# Fitting a nanobody to a charged zinc finger surface

How can a binder grip a surface where positive charges, negative charges and small hydrophobic patches lie side by side? Covering a charged group costs it some of its surrounding water, so shape and charge have to be considered together. The target posing this problem is a zinc finger DksA/TraR C4-type domain-containing protein from Salinisphaera, and the binder is a nanobody. Every complex described here is a computed model, and every outcome is a prediction rather than a measurement.

Target sequence: MSNAAPSRESLEARLDELEAEARAYLDESRDADTAVELDQTRQGRLSRMDAMQAQAMSRAARNRANQTLQRVAATRKRLDSADFGYCLDCDEPIAPARLAHDPTTLRCLDCAAARE

Starting nanobody: QLQLQESGPGLVKPSETLSLTCTVSGGSIDDYVYLNSWIRQPPGKGLEWIGHILYGVETDYNPSLKNRVTISVDTSKNQFSLKLSSVTAADTAVYYCARSRMRRPREFSRGQGTLVTVSS

Co-folded model of the target and the binder:
């Protein structure tokens, strides 16, 4: 009957993938902000505006990765609650395919579209 | 058991920022299943939802206020806070912090409330 619903194991595996991707990005980008500052002070090859834009883009990408880690952590704890899998706005079940793709989603497709 | 206590100045000048803090005891603010909300009641009027934070997941605001409101969390103190900028006399109200289970936003526990008056 609920065979269309993602298994707990598949949800946890997907959360593991999201976490691993975010952590890998944070590990690979750890020094990106520092390298831009060194270029800025040594030669000025990049204009000051170009260096600041590159640094801002790196910070934004790292912020998104950290937000992913926070959403994953929250979702792991909600898997054990009766509230998991239901839309925060309309209280209807979230489509299984939507949960399988992104277990951290809080809203059904219709309610998510209404907020855009 | 669960207790909520509002704190902050009771008088704020027009154009300044209203700032309140809610201290939560008997429950954890980082539990990921409770909405931590601010609501207010202007004199002689009904309750108005200001916004909420579901820690680690989302922050959402009343569209009529969203350009002026910020809700934030301090997990080390088990507190959540409201900042409402550019206040006018229309922002005079009793302000309450509240907690509700997600999906049950109308079944909330609230603090006793604190009157904030906006006046010169």
């Amino acid at each position: 009957m609920s065979n269309a619903a993602p298994s707990r194991e598949s949800l946890e595996a997907r959360l593991d993938e999201l976490e691993a991707e975010a952590r890998a990005y944070l590990d690979e980008s750890r020094d990106a902000d520092t390298a831009v500052e060194l270029d800025q002070t040594r030669q000025g090859r990049l204009s000051r505006m170009d260096a600041m834009q590159a640094q801002a883009m790196s910070r934004a990408a790292r912020n998104r990765a950290n937000q992913t880690l926070q959403r994953v952590a929250a979702t792991r704890k909600r898997l054990d609650s009766a509230d998991f899998g239901y839309c925060l706005d309309c209280d209807e079940p979230i489509a299984p395919a939507r949960l399988a793709h992104d277990p951290t989603t809080l809203r059904c497709l219709d309610c998510a579209a209404a907020r855009e | 058991q669960l207790q909520l206590q509002e704190s902050g100045p009771g008088l704020v000048k027009p154009s300044e920022t209203l700032s309140l803090t809610c201290t939560v005891s008997g429950g954890s603010i980082d539990d990921y299943v409770y909405l931590n909300s601010w609501i207010r009641q202007p004199p002689g009027k009904g309750l108005e939802w200001i916004g909420h934070i579901l820690y680690g997941v989302e922050t959402d605001y009343n569209p009529s206020l969203k350009n002026r409101v910020t809700i934030s969390v301090d997990t080390s103190k088990n507190q959540f806070s409201l900042k409402l900028s550019s206040v006018t006399a229309a922002d005079t109200a009793v302000y309450y912090c509240a907690r509700s289970r997600m999906r049950r936003p109308r079944e909330f526990s609230r603090g006793q409330g604190t009157l904030v008056t906006v006046s010169s």

Numbering runs sequentially along each chain, not by an antibody scheme. Replacements are always in the binder, whose binding loops are CDR1, CDR2 and CDR3. Each candidate is built from and compared with the reference, the best design so far, which is initially the starting nanobody.

## CDR3 and the acidic patch

Q: What comes of tryptophan in place of Tyr32, tyrosine in place of Gly56 and threonine in place of Arg101?

A: The candidate ranks far lower. In the reference, Tyr32 rests on target Ala74 and Lys77, Gly56 grazes the same helix, and Arg101 forms a salt bridge with target Asp83. The candidate has no reliable pose, so added bulk and lost charge are only possible causes.

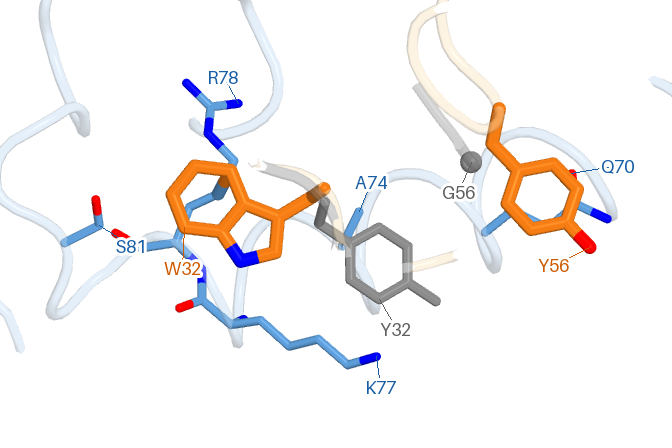
Tryptophan in place of Tyr32 and tyrosine in place of Gly56, with old side chains gray, new ones orange, and target residues including Gln70, Ala74 and Lys77 blue. Dashes in these pictures mark polar contacts in a single prediction; only those that persist from model to model count as bonds in the text.

Q: How about valine in place of Glu58 and threonine in place of Arg103?

A: The predicted loss is large. Glu58 pairs with target Arg107, while Arg103 bridges target Asp83 and Asp91, lies against Tyr86 and hydrogen-bonds to the Ala82 backbone. The new contacts are uncertain, but neither neutral replacement can form a salt bridge.

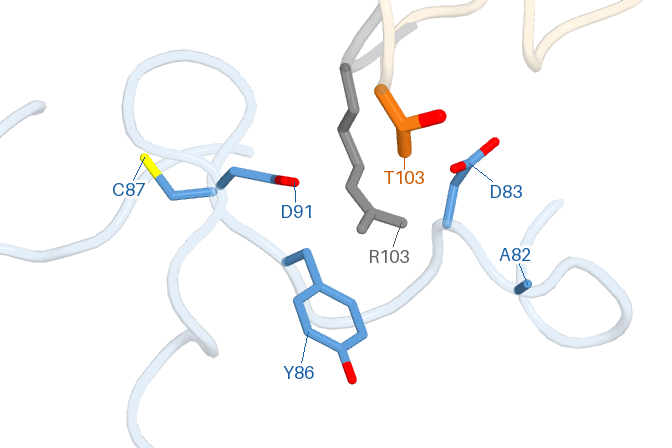
Threonine in place of Arg103, overlaid on the reference pose near target Asp83, Tyr86 and Asp91.

Q: What follows from phenylalanine in place of Tyr32, histidine in place of Met102 and lysine in place of Arg103?

A: This candidate ranks lower and cannot be placed with confidence. Met102 lies against target Arg78, Asp83 and Leu88, where a rigid, polar histidine may fit less well. Lysine keeps arginine's charge but lacks its flat, hydrogen-bonding guanidinium group.

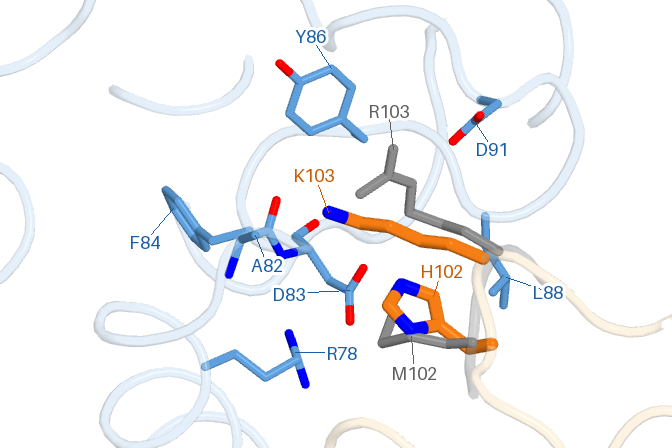
Lysine in place of Arg103 and histidine in place of Met102, overlaid on the reference pose near target Asp83, Leu88 and Asp91.

Q: What about tyrosine in place of Glu58, glutamine in place of Asp60 and valine in place of Arg103?

A: The predicted effect is strongly negative. All three original residues make salt bridges, Asp60 reaching target Arg115. No dependable complex emerges, plausibly because CDR2 and CDR3 lose their charge pairing together.

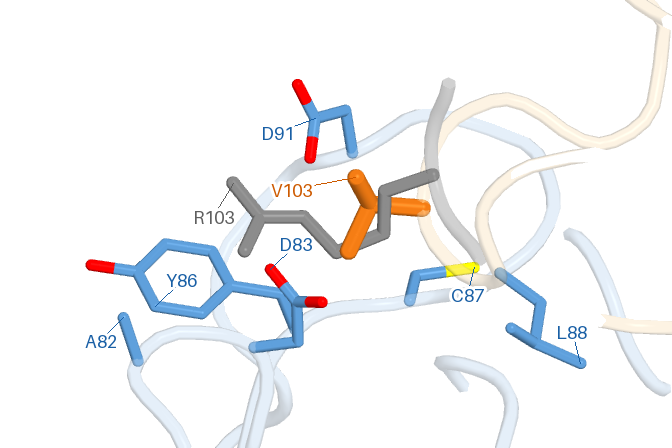
Valine in place of Arg103, with target Asp83, Tyr86 and Asp91.

Q: How does the binder fare with glutamine in place of Val57, asparagine in place of Asp60 and alanine in place of Arg103?

A: It underperforms in silico, with no settled pose. Val57's hydrophobic contact with target Leu106 may suit glutamine poorly. Asparagine offers no charge to target Arg115, and alanine is too short to span the acidic patch.

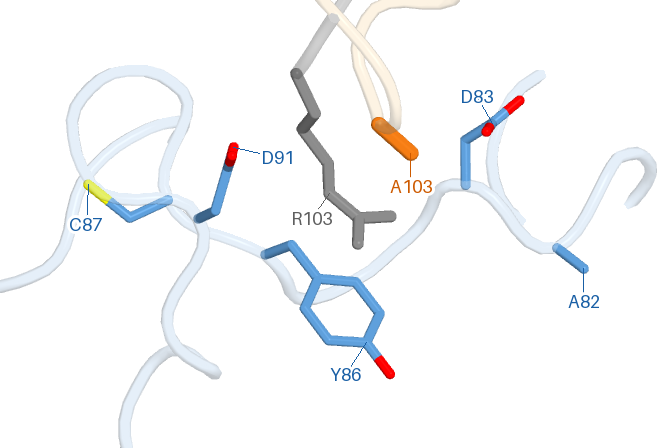
Alanine in place of Arg103, beside target Ala82, Asp83 and Asp91.

Q: What is the effect of histidine in place of Tyr32, leucine in place of Gly56 and lysine in place of Arg103?

A: It is a predicted loss. Two replacements face the target helix, and the third alters the partner of target Asp83 and Asp91. Without a trustworthy pose, the contacts cannot say which is responsible.

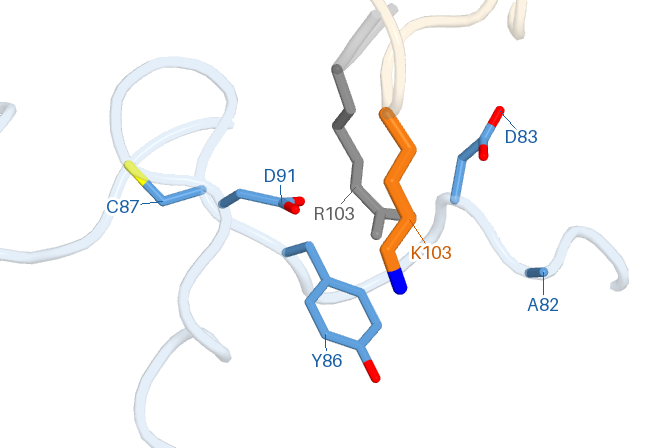
Lysine in place of Arg103, beside target Asp83, Tyr86 and Asp91.

Q: What happens with tryptophan in place of Tyr32 and tyrosine in place of Arg103?

A: The design ranks far lower, and its placement is unresolved. An aromatic ring could in principle lie against target Tyr86 as arginine does, but it brings no positive charge to the neighboring aspartates.

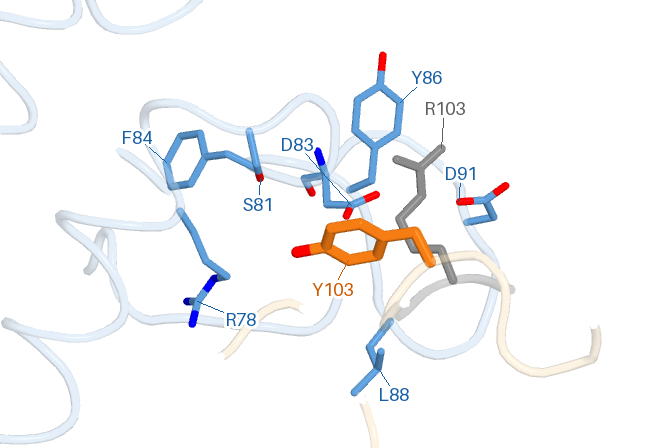
Tyrosine in place of Arg103, overlaid on the reference pose near target Asp83, Tyr86 and Asp91.

Q: And threonine in place of Arg101, with valine in place of Met102?

A: The result is a large predicted loss, even with Arg103 intact. Short, branched side chains probably cannot reproduce the salt bridge to target Asp83 or methionine's reach to target Leu88, though no reliable model confirms this.

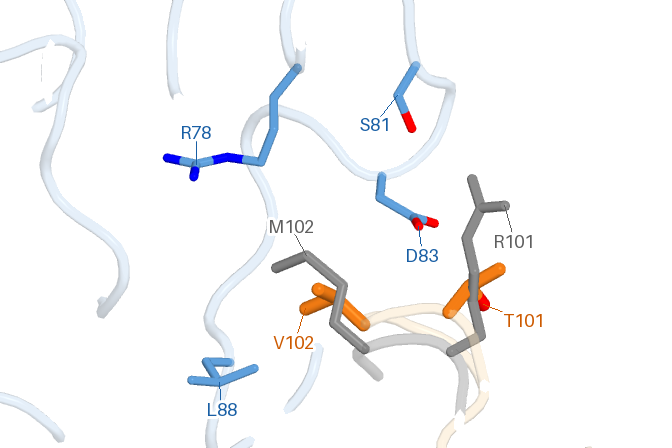
Valine in place of Met102 and threonine in place of Arg101, with target Arg78, Asp83 and Leu88.

## The loops along the target helix

Q: What comes of glutamate in place of Tyr32, asparagine in place of Val33 and tryptophan in place of Gly56?

A: The candidate underperforms heavily in silico. In the reference, Tyr32 and Val33 cover target Ala74, Lys77 and Arg78. More polar residues there, or the bulk of tryptophan, might disturb the fit, but the new arrangement is uncertain.

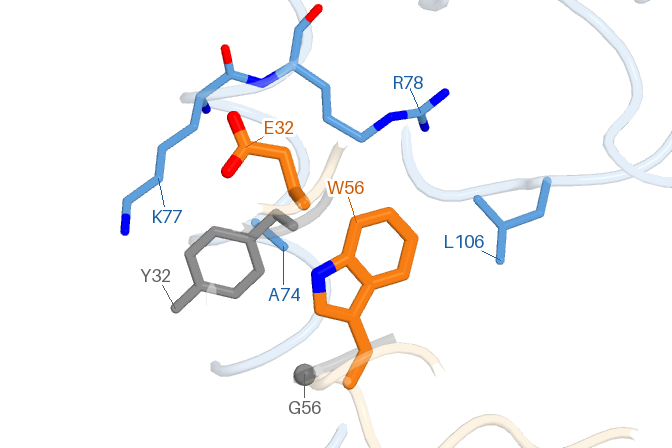
Glutamate in place of Tyr32 and tryptophan in place of Gly56, with target Ala74, Lys77 and Leu106.

Q: How about histidine in place of Tyr32, leucine in place of Gly56 and aspartate in place of Glu58?

A: This candidate ranks higher and becomes the reference. His32 keeps the contacts with target Ala74 and Lys77, and Leu56 rests against target Gln70, which glycine only grazes. Asp58 retains target Leu106 and the Arg107 salt bridge while adding Leu88.

Elsewhere, binder Val57 shifts from target Leu106 to Gln70, binder Leu54 takes up Leu106, and binder Val33 reaches target Asp83, whose salt bridge with binder Arg103 is lost. The same histidine and leucine rank lower alongside Lys103, so the difference lies with keeping Arg103, adding Asp58, or both.

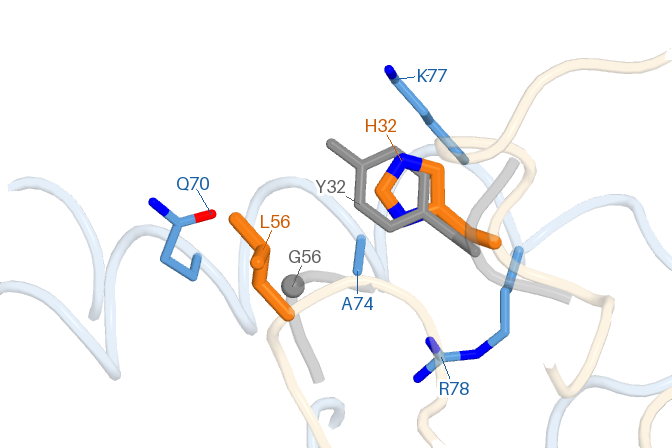
Histidine in place of Tyr32 and leucine in place of Gly56, with target Gln70, Ala74 and Lys77.

Q: What follows from asparagine in place of Val33 and leucine in place of Met102?

A: The predicted effect is strongly negative, with no credible pose. Both original residues touch target Arg78 and Asp83, and Met102 also meets target Leu88. Branched leucine may fit where flexible methionine sits less easily, but neither replacement is isolated.

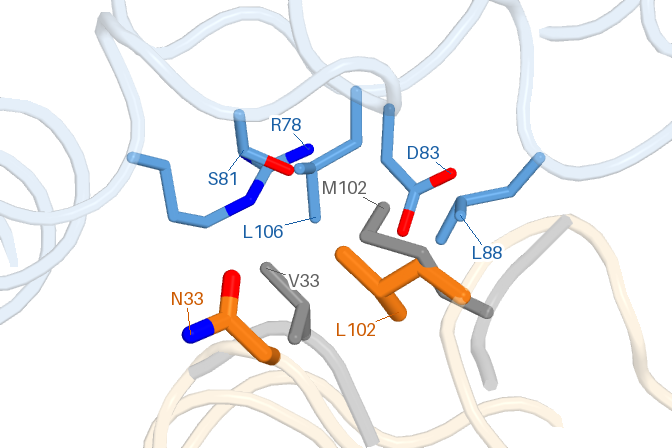
Leucine in place of Met102 and asparagine in place of Val33, with target Arg78, Asp83 and Leu88.

Q: What about tyrosine in place of His32 and glutamate in place of Thr59?

A: The pair ranks lower. Tyrosine covers target Ala74 and Lys77 as histidine does, but Glu59 loses threonine's backbone hydrogen bond to target Arg115. The recently gained contacts of binder Val33, Leu54 and Val57 also disappear, and Val57 returns to target Leu106, suggesting a wider shift.

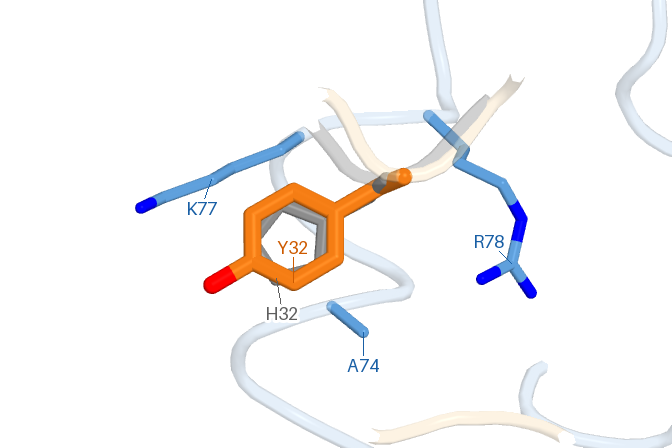
Tyrosine in place of His32, beside target Ala74, Lys77 and Arg78.

Q: How does the binder fare with glutamine in place of His32, leucine in place of Arg101 and lysine in place of Met102?

A: It suffers a large predicted loss and finds no clear pose. Leucine cannot keep the salt bridge to target Asp83, lysine could bring a like charge near target Arg78, and glutamine removes the ring from the helix contact.

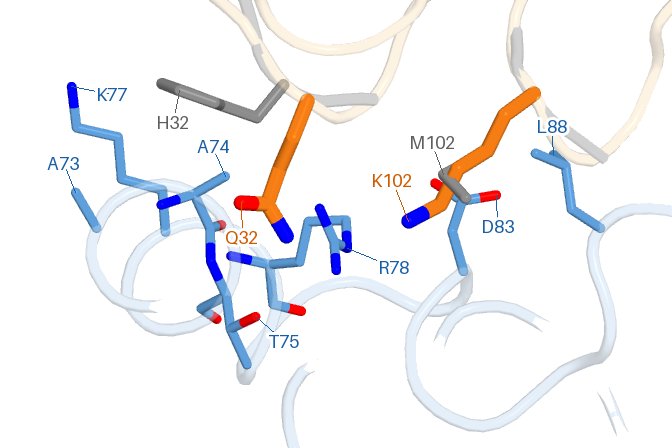
Glutamine in place of His32 and lysine in place of Met102, overlaid on the reference pose near target Ala74, Arg78 and Leu88.

Q: What is the effect of histidine in place of Val33, aspartate in place of Val57 and isoleucine in place of Asp58?

A: The candidate ranks far lower. Isoleucine cannot pair with target Arg107, and aspartate may be costly to bury where Val57 meets target Gln70, Arg71 and Ala74. Both explanations are tentative because the complex is poorly defined.

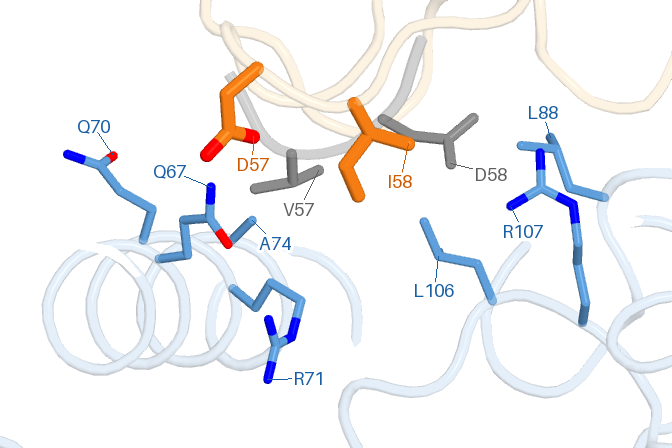
Aspartate in place of Val57 and isoleucine in place of Asp58, overlaid on the reference pose near target Arg71, Leu106 and Arg107.

## CDR2 and the target's arginines

Q: What happens with serine in place of Thr59, lysine in place of Asp60 and lysine in place of Arg103?

A: The design underperforms in silico. Lys60 turns an awkward like-charge approach to target Asp89 into a salt bridge but gives up target Arg115, which Ser59 only brushes. Lys103 touches target Asp91 without arginine's salt bridge or its contacts with Asp83 and Tyr86. New backbone hydrogen bonds from CDR1 to target Lys77 and Arg78 apparently do not compensate.

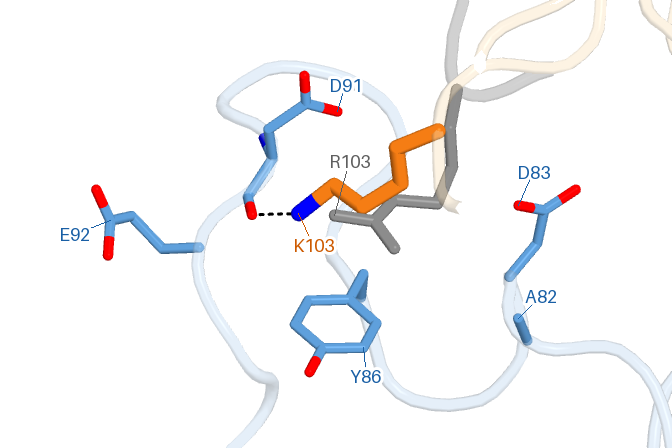
Lysine in place of Arg103, with target Asp83, Tyr86 and Asp91.

Q: And leucine in place of Tyr55, with isoleucine in place of Val57?

A: The predicted effect is negative. Position 55 has no lasting target contact either way, while Ile57 trades target Gln70 for Leu106. Binder Thr59 loses its hydrogen bond to target Arg115 and binder Met102 leaves target Arg78, so the cost may be indirect.

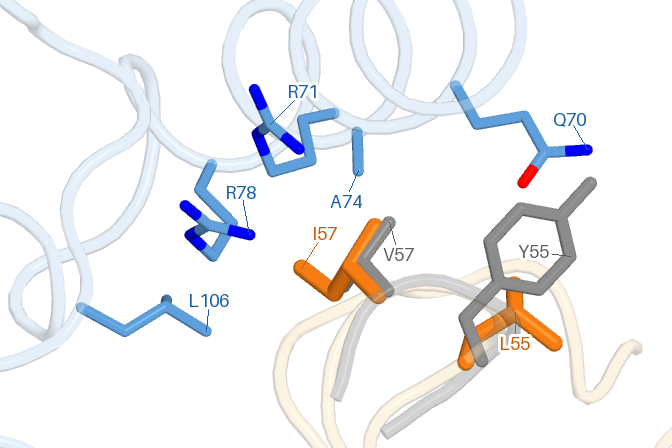
Isoleucine in place of Val57 and leucine in place of Tyr55, with target Gln70, Arg71 and Leu106.

Q: What comes of tryptophan in place of Asn36, glutamate in place of Asp58 and arginine in place of Pro105?

A: This is a predicted gain, and all three carry forward. Glu58 keeps target Leu106 and the Arg107 salt bridge, while binder Leu35 takes over target Leu88. Binder Asp60 adds its own bridge to Arg107, although Val33 and Val57 shed some contacts. Trp36 and Arg105, like their predecessors, make no steady contact. They might reshape the loops, but the credit cannot be divided.

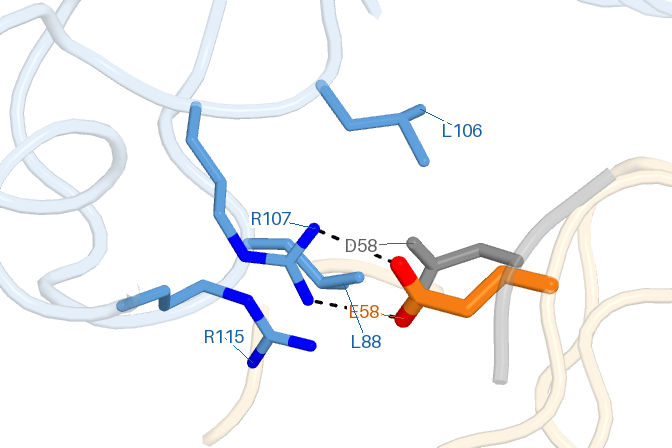
Glutamate in place of Asp58, beside target Leu88, Leu106 and Arg107.

## CDR1 and the end of the helix

Q: How about phenylalanine in place of Val33, glutamine in place of Glu58 and methionine in place of Arg104?

A: The candidate ranks lower. Phe33 keeps target Arg78 and adds Ser81, and position 104 makes no stable contact before or after. Gln58 hydrogen-bonds to target Arg71 but forfeits the Arg107 salt bridge, a plausible source of the loss.

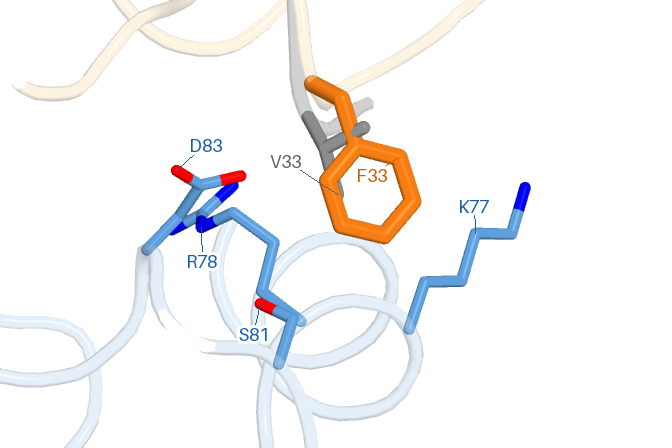
Phenylalanine in place of Val33, with target Arg78 and Ser81.

Q: What follows from valine in place of Ile29 and asparagine in place of Val33?

A: The pair outperforms the reference in silico and is kept. Position 29 has no steady target contact, and Asn33 only skims target Lys77, Arg78 and Ser81, whereas Val33 rests on Arg78. Binder His32 now meets Arg78, and binder Val57 regains target Arg71. These shifts may help, but the replacements' own contacts do not explain the gain. Asn33 also appears in two far lower-ranked candidates, so its company seems to matter.

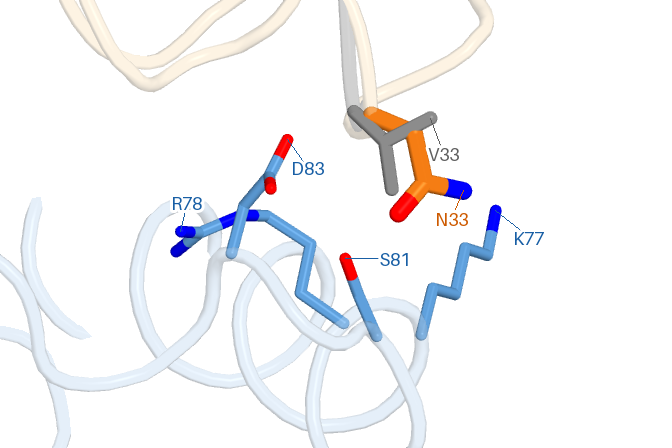
Asparagine in place of Val33, with target Lys77, Arg78 and Ser81.

## The whole interface

This last candidate is the best overall, ranking far above the start with a confidently modelled interface. It carries Val29, His32, Asn33, Trp36, Leu56 and Arg105, with position 58 back at glutamate.

Final nanobody: QLQLQESGPGLVKPSETLSLTCTVSGGSVDDHNYLWSWIRQPPGKGLEWIGHILYLVETDYNPSLKNRVTISVDTSKNQFSLKLSSVTAADTAVYYCARSRMRRRREFSRGQGTLVTVSS

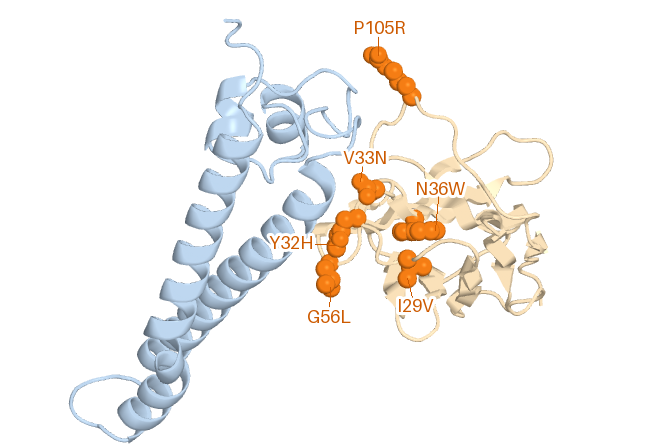
The final complex, with the target pale blue, the binder pale orange and side chains that differ from the start as orange spheres.

The predictions favor a binder that answers each charged patch with the opposite charge. In CDR3, that means Arg101 for target Asp83 and Arg103 for target Asp91 and Tyr86, with flexible Met102 on target Leu88. In CDR2, it means an acid at position 58, either glutamate or aspartate, for target Arg107, and Asp60 for target Arg107 and Arg115.

Around these charges, the favored design uses side chains of moderate size: His32 on target Ala74 and Arg78, Leu56 and Val57 on target Gln70 and Arg71, and Leu35 and Leu54 on target Leu88 and Leu106.

The predictions disfavor removing either CDR2 acid, putting tryptophan at position 32 or an aromatic ring at 56, and altering binder positions 101 to 103, even with lysine for arginine. Because every candidate combines replacements, these preferences are patterns across designs rather than isolated effects.